The target is L-rhamnose mutarotase from Pedobacter, or possibly one domain of it.

Target sequence: MERLAFKMTLLPGCAVAYKKRHEQIWPEISSLLKKTGVTDYSIYLDGQTDTLFATMKIADRRMLDALAGEKVMRQWWVYMSDIVLSNADGVPVLTDLTELFHLP

Starting minibinder sequence: QSIKSLFAKVTEIIAKVREAEQNGYKGIEPALKELEEALKELKEAVSKSKSPQDKRAYEQLERVFERKEEEYEEFLKSQ

Predicted structure:
Amino acid sequence: MERLAFKMTLLPGCAVAYKKRHEQIWPEISSLLKKTGVTDYSIYLDGQTDTLFATMKIADRRMLDALAGEKVMRQWWVYMSDIVLSNADGVPVLTDLTELFHLP
Amino acid sequence: QSIKSLFAKVTEIIAKVREAEQNGYKGIEPALKELEEALKELKEAVSKSKSPQDKRAYEQLERVFERKEEEYEEFLKSQ
Repeated sequence: MERLAFKMTLLPGCAVAYKKRHEQIWPEISSLLKKTGVTDYSIYLDGQTDTLFATMKIADRRMLDALAGEKVMRQWWVYMSDIVLSNADGVPVLTDLTELFHLP
Repeated sequence: QSIKSLFAKVTEIIAKVREAEQNGYKGIEPALKELEEALKELKEAVSKSKSPQDKRAYEQLERVFERKEEEYEEFLKSQ
């Protein structure tokens, strides 16, 4: 089981929309993330910098690579691309974070 | 009007465009025109900003708008 953390950038003024869309997450996305082995998935906002910090657990990080091939995952990313900084193909700009400490 | 409020305004208008898309494109032309005008206002505010992040965010929203226009043009051809 691996612990992962990433950061993303929220577009200015979009925090309320971001929260609402995740409260109404598509059931297909929720199911896909669970099928991929994602657990303990939380997203936090630093409102001063519009930085989103995501943490999760996954059995094998390589299973995240398969998400990019899933049609519904790409549709979700395009749907979110009006409020999250994204690459030209609609995939969010993600930056991996290094774990410096973990207290079990 | 702050640059953050201009970004939020664009996002709200994009939601109006999405509603029109879901309703058979009824009323989409005034919503697309409203979006274009809001993007022009945002572009001007971004041009005065030294923030590379604001510039990148604006360019992303411009591409969202272009995609919406293309989808509507495709719809019109199918009529």

Every structure and outcome here comes from computational prediction, and no binding has been measured.

## Trial 1: A15D, R18H and Q60N

What happens when the starting design, our first template, takes A15D, R18H and Q60N together? In the binder's first helix, A15 has no steady contact, while R18 pairs with target D82, packs on target Y79 and hydrogen-bonds to its backbone, and sits near the like-charged target R21. In the third helix, Q60 hydrogen-bonds to the target backbone at S81, V84 and S86 and packs on L85 and S86.

The combination is predicted to be damaging. Binder D15 gains a salt bridge to target R21 but lies near negative D82, and binder H18 keeps only the Y79 packing. The shorter N60 loses the bond to target V84 and the packing on S86. Any of these could contribute, and the template stays as it is.

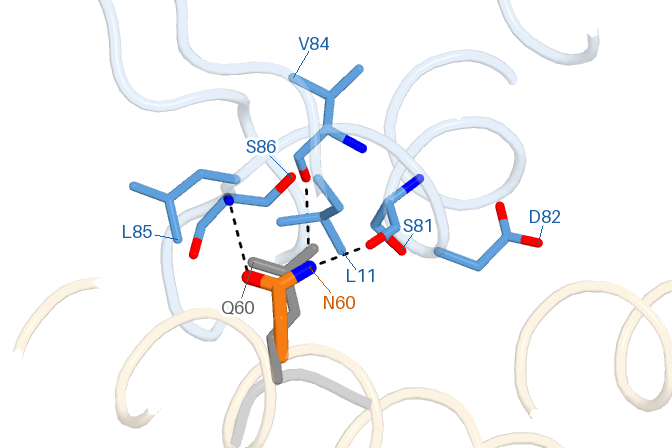
Q60N near target S81, V84, L85 and S86, with the old side chain in gray, the new one in orange and target residues in blue. Throughout, dashed lines are the polar contacts of just the one model drawn; the discussion ignores those that don't recur across predictions.

## Trial 2: K4E

What does reversing a charge early in the first helix do? Binder K4 packs on target P12 and forms a salt bridge with D50.

K4E is predicted to be damaging and is dropped. Glutamate makes no steady contact, probably because it has less hydrocarbon to lay against the proline and the same charge as target D50.

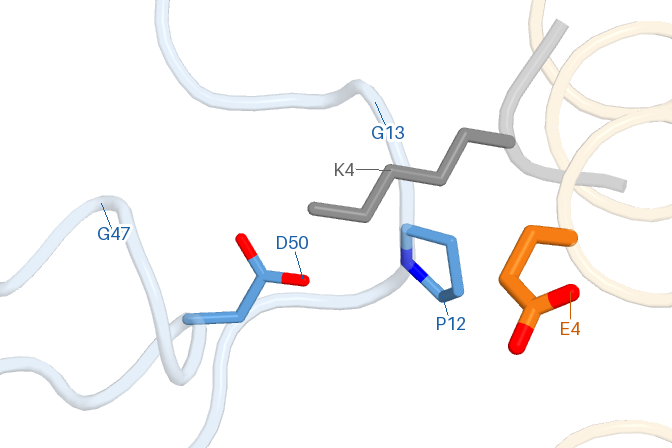
K4E with target P12, G13 and D50.

## Trial 3: F7D, A8N and R18Y

How does the first helix respond to F7D, A8N and R18Y? Binder F7 packs on target P12, A8 only grazes P12 and G13, and R18 engages Y79 and D82.

This set is predicted to be severely damaging. The binder no longer has a reliable placement on the target, so there are no new contacts to read. Putting a charge against the proline ring is a plausible cause, but the three mutations cannot be separated.

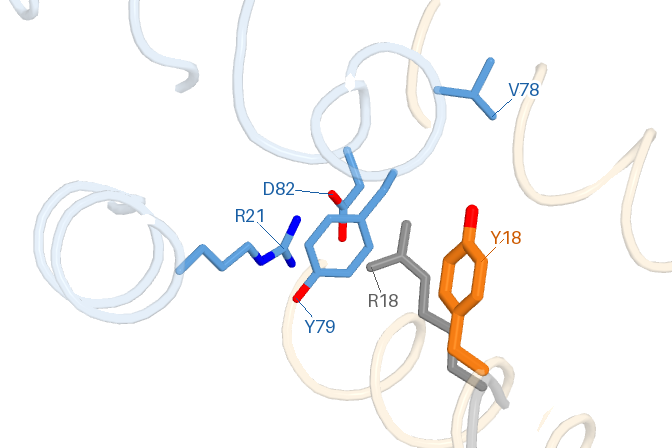
R18Y, laid onto the earlier design's pose, with target R21, Y79 and D82.

## Trial 4: A57L

What about a larger side chain at position 57, in the binder's third helix? The alanine there only brushes target L11 and P12.

A57L is predicted to be damaging, so alanine stays. Leucine packs on target L11 and L85, though not on P12. Its branched shape may fit awkwardly, but the added contacts do not themselves explain the result.

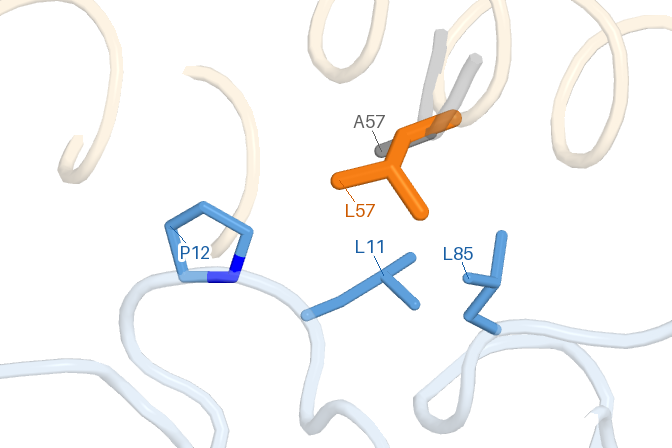
A57L with target L11, P12 and L85.

## Trial 5: I14V, R18H and A57M

How do I14V, R18H and A57M fare as a group? Binder I14 packs on target D82, R18 lies among Y79, D82 and R21, and A57 hardly reaches L11 and P12.

Together they are predicted to be advantageous, and all three enter the template. V14 still packs on target D82. H18 keeps the Y79 packing, giving up arginine's salt bridge and hydrogen bond along with its charge near target R21. M57 packs on both target L11 and P12. Relieved repulsion and a better-filled hydrophobic patch could each help, though no single mutation can take the credit.

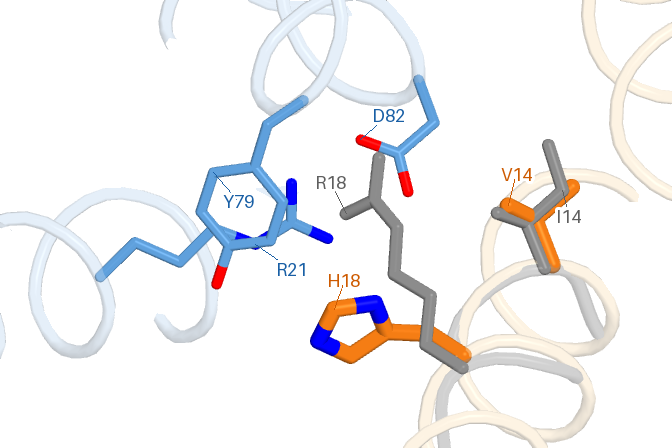
R18H and I14V with target R21, Y79 and D82, the old binder laid onto the new pose.

## Trial 6: A15D

What does A15D do alone on this template? Binder A15 still has no steady partner on the target.

This time the prediction is advantageous, and D15 is carried forward. It forms a salt bridge with target R21, the likely source of the gain, without the closeness to D82 seen in trial 1. Elsewhere, binder K4 and A8 pick up target G13 and binder T11 packs on I83, while K4 loses its bridge to target D50. With A15D and R18H both in the template, suspicion for trial 1 falls on Q60N, although the backgrounds differ.

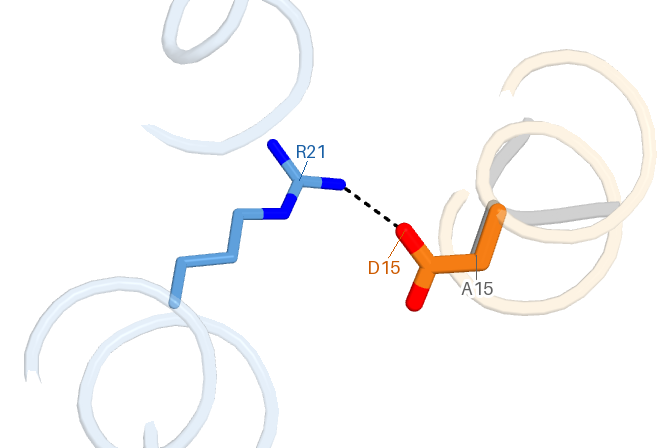
A15D with target R21, the old binder laid onto the new pose.

## Trial 7: V14E

Can the neighboring position carry an acid too? Binder V14 packs against target D82.

V14E is predicted to be severely damaging, and valine is retained. Glutamate still touches target D82, but now two negative charges sit together and presumably repel. The first helix also loses some packing on target G13 and I83.

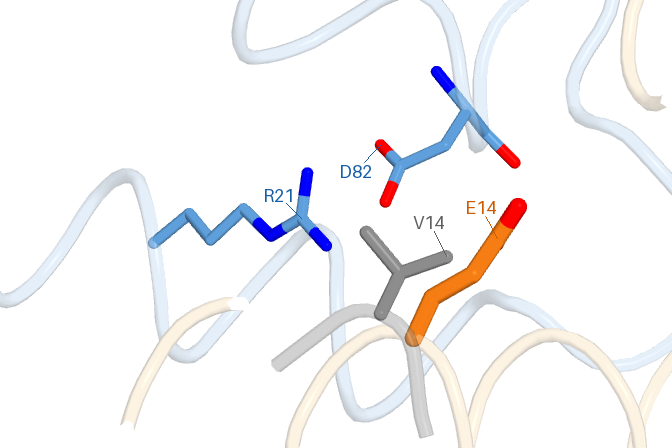
V14E with target R21 and D82.

## Trial 8: M57Y

What does an aromatic ring do at position 57? Binder M57 currently rests on target L11 and P12.

M57Y is predicted to be advantageous and joins the template. Tyrosine keeps both contacts and adds target T9 and L85. Its broad ring probably covers this mostly nonpolar patch more fully. Since leucine missed P12 and fared worse than alanine, shape seems to matter as well as hydrophobicity.

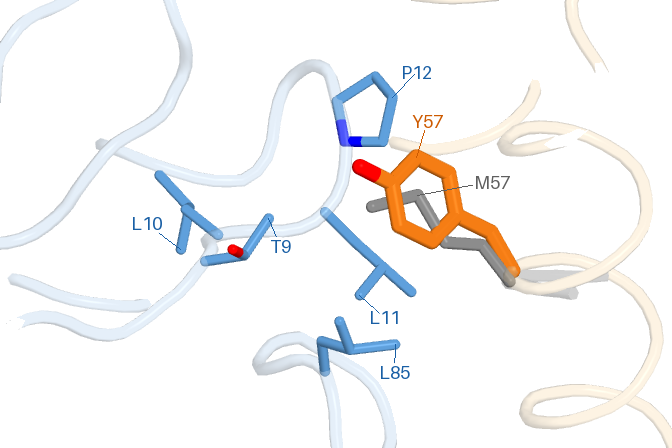
M57Y with target T9, L11, P12 and L85.

## Trial 9: Y57Q, L61A and R63A

How does the third helix handle Y57Q, L61A and R63A? Binder Y57 covers target T9, L11, P12 and L85, L61 packs on L11 and D82, and R63 just skims A88.

The trio is predicted to be severely damaging and is discarded. Q57 hydrogen-bonds to the backbone of target P12 but packs only on L11, A61 scarcely reaches D82, and A63 has no steady contact. The binder shifts, gaining contacts with target Y79 and W26 while its first helix leaves P12 and G13. Lost hydrophobic packing around target L11 is the likeliest explanation, though no mutation is isolated.

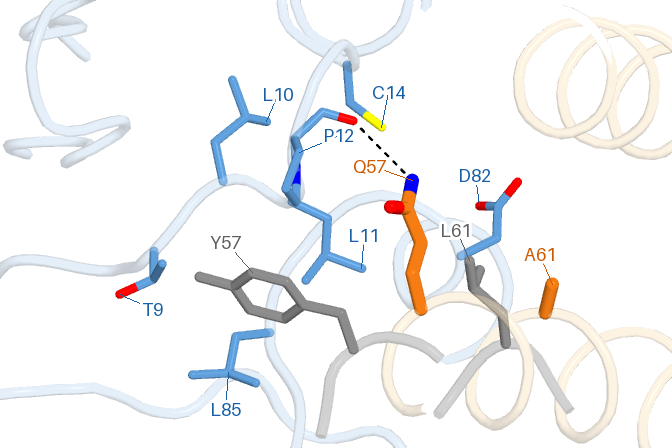
Y57Q and L61A with target T9, L11, P12, D82 and L85.

## Trial 10: V14N

What about a polar but uncharged residue at position 14? The binder's valine meets target D82 through packing alone.

V14N is predicted to be damaging, so valine remains. Asparagine keeps the packing and even hydrogen-bonds to target D82. That bond may not repay the cost of shielding an amide from water, and asparagine is also a poor helix former. With glutamate's result, this suggests the site prefers a nonpolar side chain.

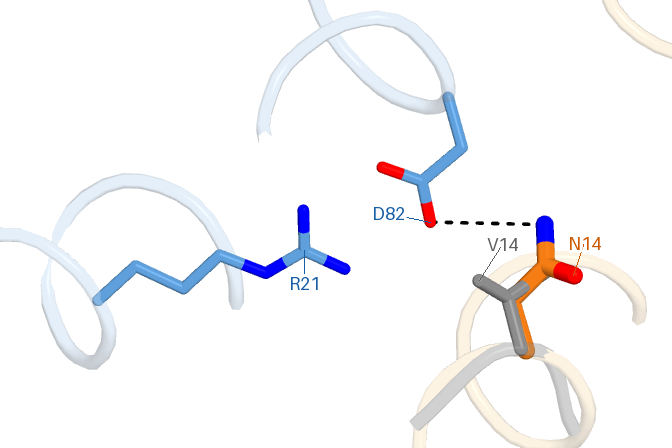
V14N with target R21 and D82.

## Trial 11: K43E

Does a charge reversal in the binder's second helix matter? K43 makes no steady contact with the target.

K43E is predicted to be tolerated, with no clear gain, so the template is unchanged. Glutamate has no target partner either, which probably explains the indifference.

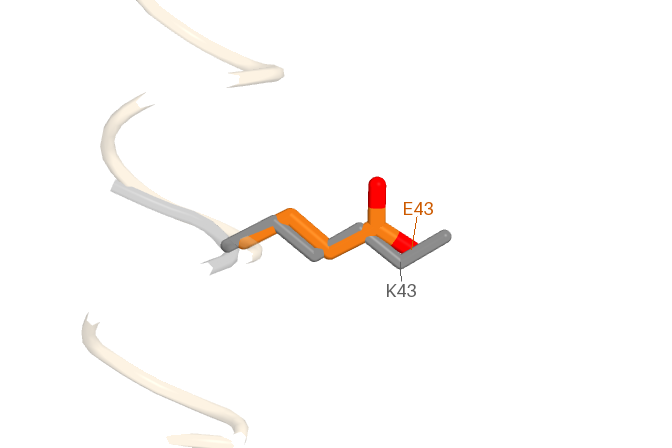
K43E, with no target residue close enough to be drawn.

## Trial 12: R67A

What happens when a long side chain in the third helix is trimmed? Binder R67 packs on target V78.

In the prediction, R67A is tolerated and makes little difference. Alanine loses the contact, which suggests that it contributes little. The template keeps its arginine.

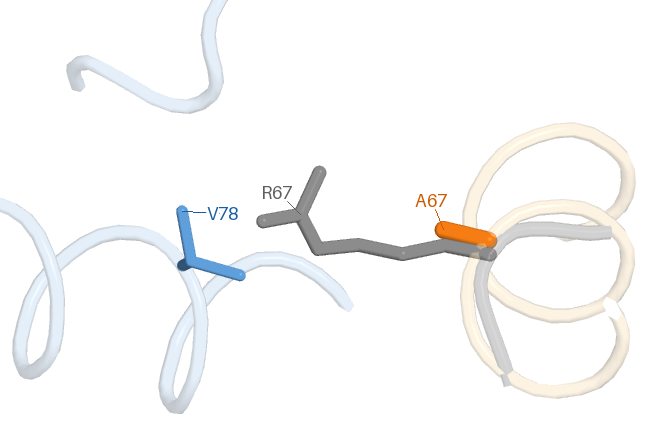
R67A with target V78.

## Trial 13: F7L

Does position 7 need its ring? Binder F7 packs on target P12.

F7L is predicted to be tolerated, faring about the same, and is not adopted. Leucine packs on the same proline, so a sizable nonpolar side chain appears to be enough.

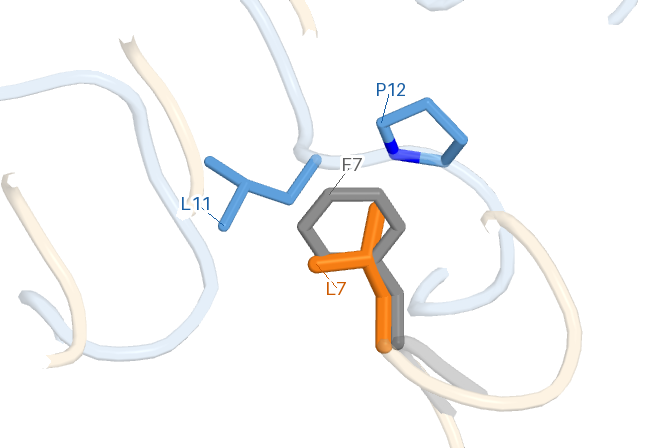
F7L with target L11 and P12.

## Trial 14: A8E

What does a negative charge do at position 8? Binder A8 lies against target G13.

Prediction finds A8E tolerated but no improvement, and alanine stays. Glutamate preserves the glycine contact, perhaps packing with its stem while its charge remains in water.

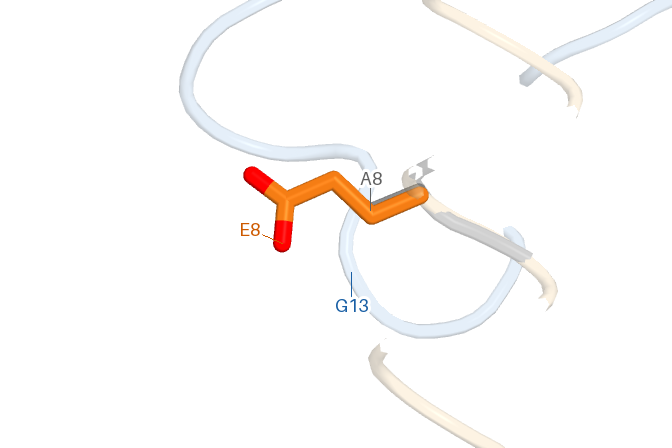
A8E with target G13.

## Trial 15: A8V, D15E and R56K

How do the modest mutations A8V, D15E and R56K add up? Binder A8 touches target G13 and D15 pairs with R21. In the third helix, R56 packs on target L85 and hydrogen-bonds to the backbone of S86.

Their combined effect is predicted to be damaging, and none is kept. V8 adds packing on target P12, but binder K4 loses both P12 and G13. E15 holds the salt bridge while bringing its charge near target D82, and K56 keeps L85 without the backbone bond. Repulsion or a displaced first helix could be responsible, but the blame cannot be assigned.

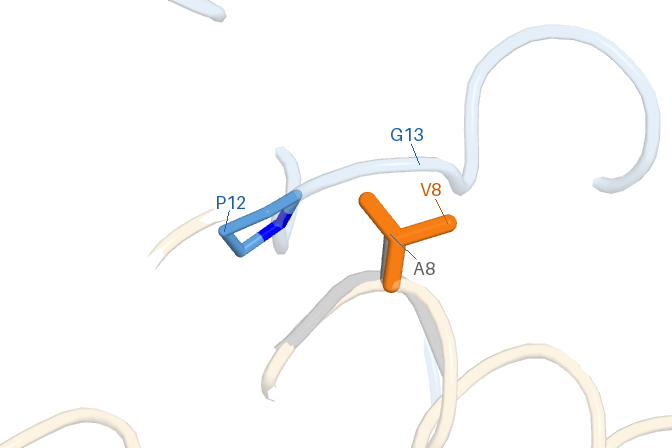
A8V with target P12 and G13, the old binder laid onto the new pose.

## Trial 16: R56H

What happens when position 56 changes alone? Binder R56 contacts target L85 and the S86 backbone.

R56H is predicted to be tolerated, leaving the template as it is. Histidine loses the hydrogen bond and only grazes target L85, so these contacts seem dispensable. That makes R56K a less likely culprit in trial 15.

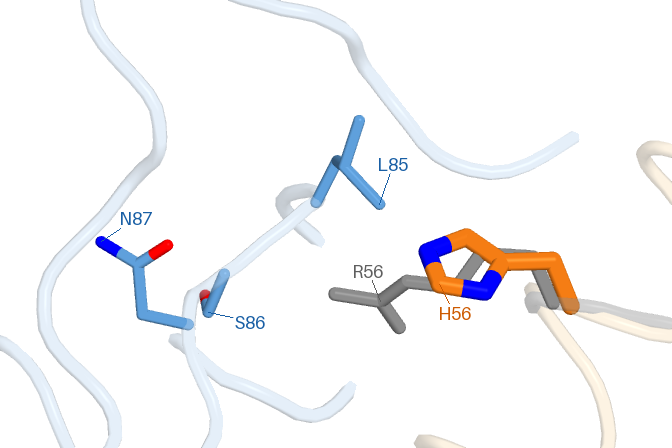
R56H with target L85, S86 and N87.

## Trial 17: T11R

How does a long, charged side chain fare at position 11? Binder T11, in the first helix, packs on target I83.

T11R is predicted to be damaging, and threonine stays. Arginine retains target I83 and adds A17, so the contacts offer no clear explanation. Its bulk or charge may be a poor match for these nonpolar neighbors.

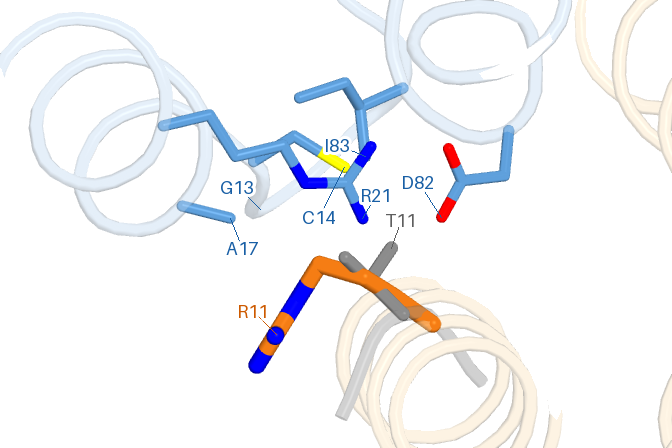
T11R with target A17, R21, D82 and I83.

## What this target wants

The best design is the template from trial 8, carrying I14V, D15 in place of alanine, R18H and Y57 in place of alanine. It is predicted to be far better than the start, with a confidently modelled interface.

Final sequence: QSIKSLFAKVTEIVDKVHEAEQNGYKGIEPALKELEEALKELKEAVSKSKSPQDKRYYEQLERVFERKEEEYEEFLKSQ

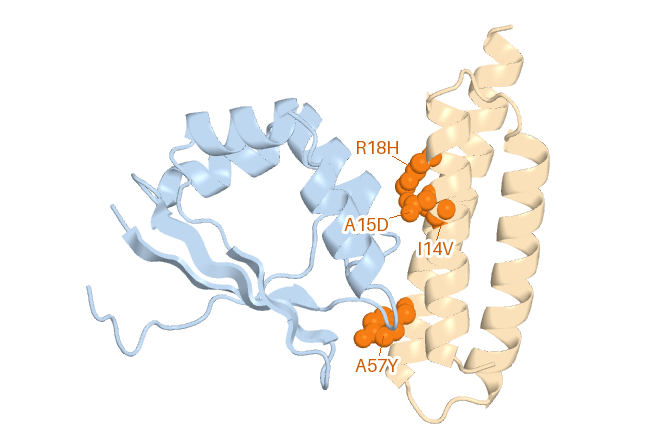
The final complex, with the target in pale blue, the binder in pale orange and the side chains that differ from the start as orange spheres.

On the binder's third helix, the predictions favor a broad aromatic residue at 57, covering target T9, L11, P12 and L85. They also support keeping binder L61 against target L11 and binder Q60 along the target backbone at S81, V84 and S86, although those two were changed only alongside other mutations.

On the first helix, they favor lysine at 4 and a sizable nonpolar residue at 7 against target P12, threonine at 11 against I83, and a compact nonpolar residue at 14 against D82. Aspartate at 15 supplies the salt bridge to target R21, and histidine at 18, never tested alone, rests on target Y79. Binder positions 8, 43, 56 and 67 each accept the single mutation tried there.

The predictions argue against glutamate at 4, arginine at 11, asparagine at 14, leucine at 57 and stripping away the packing around target L11. Among single mutations, the one they disfavor most puts a negative charge at binder position 14, directly against target D82.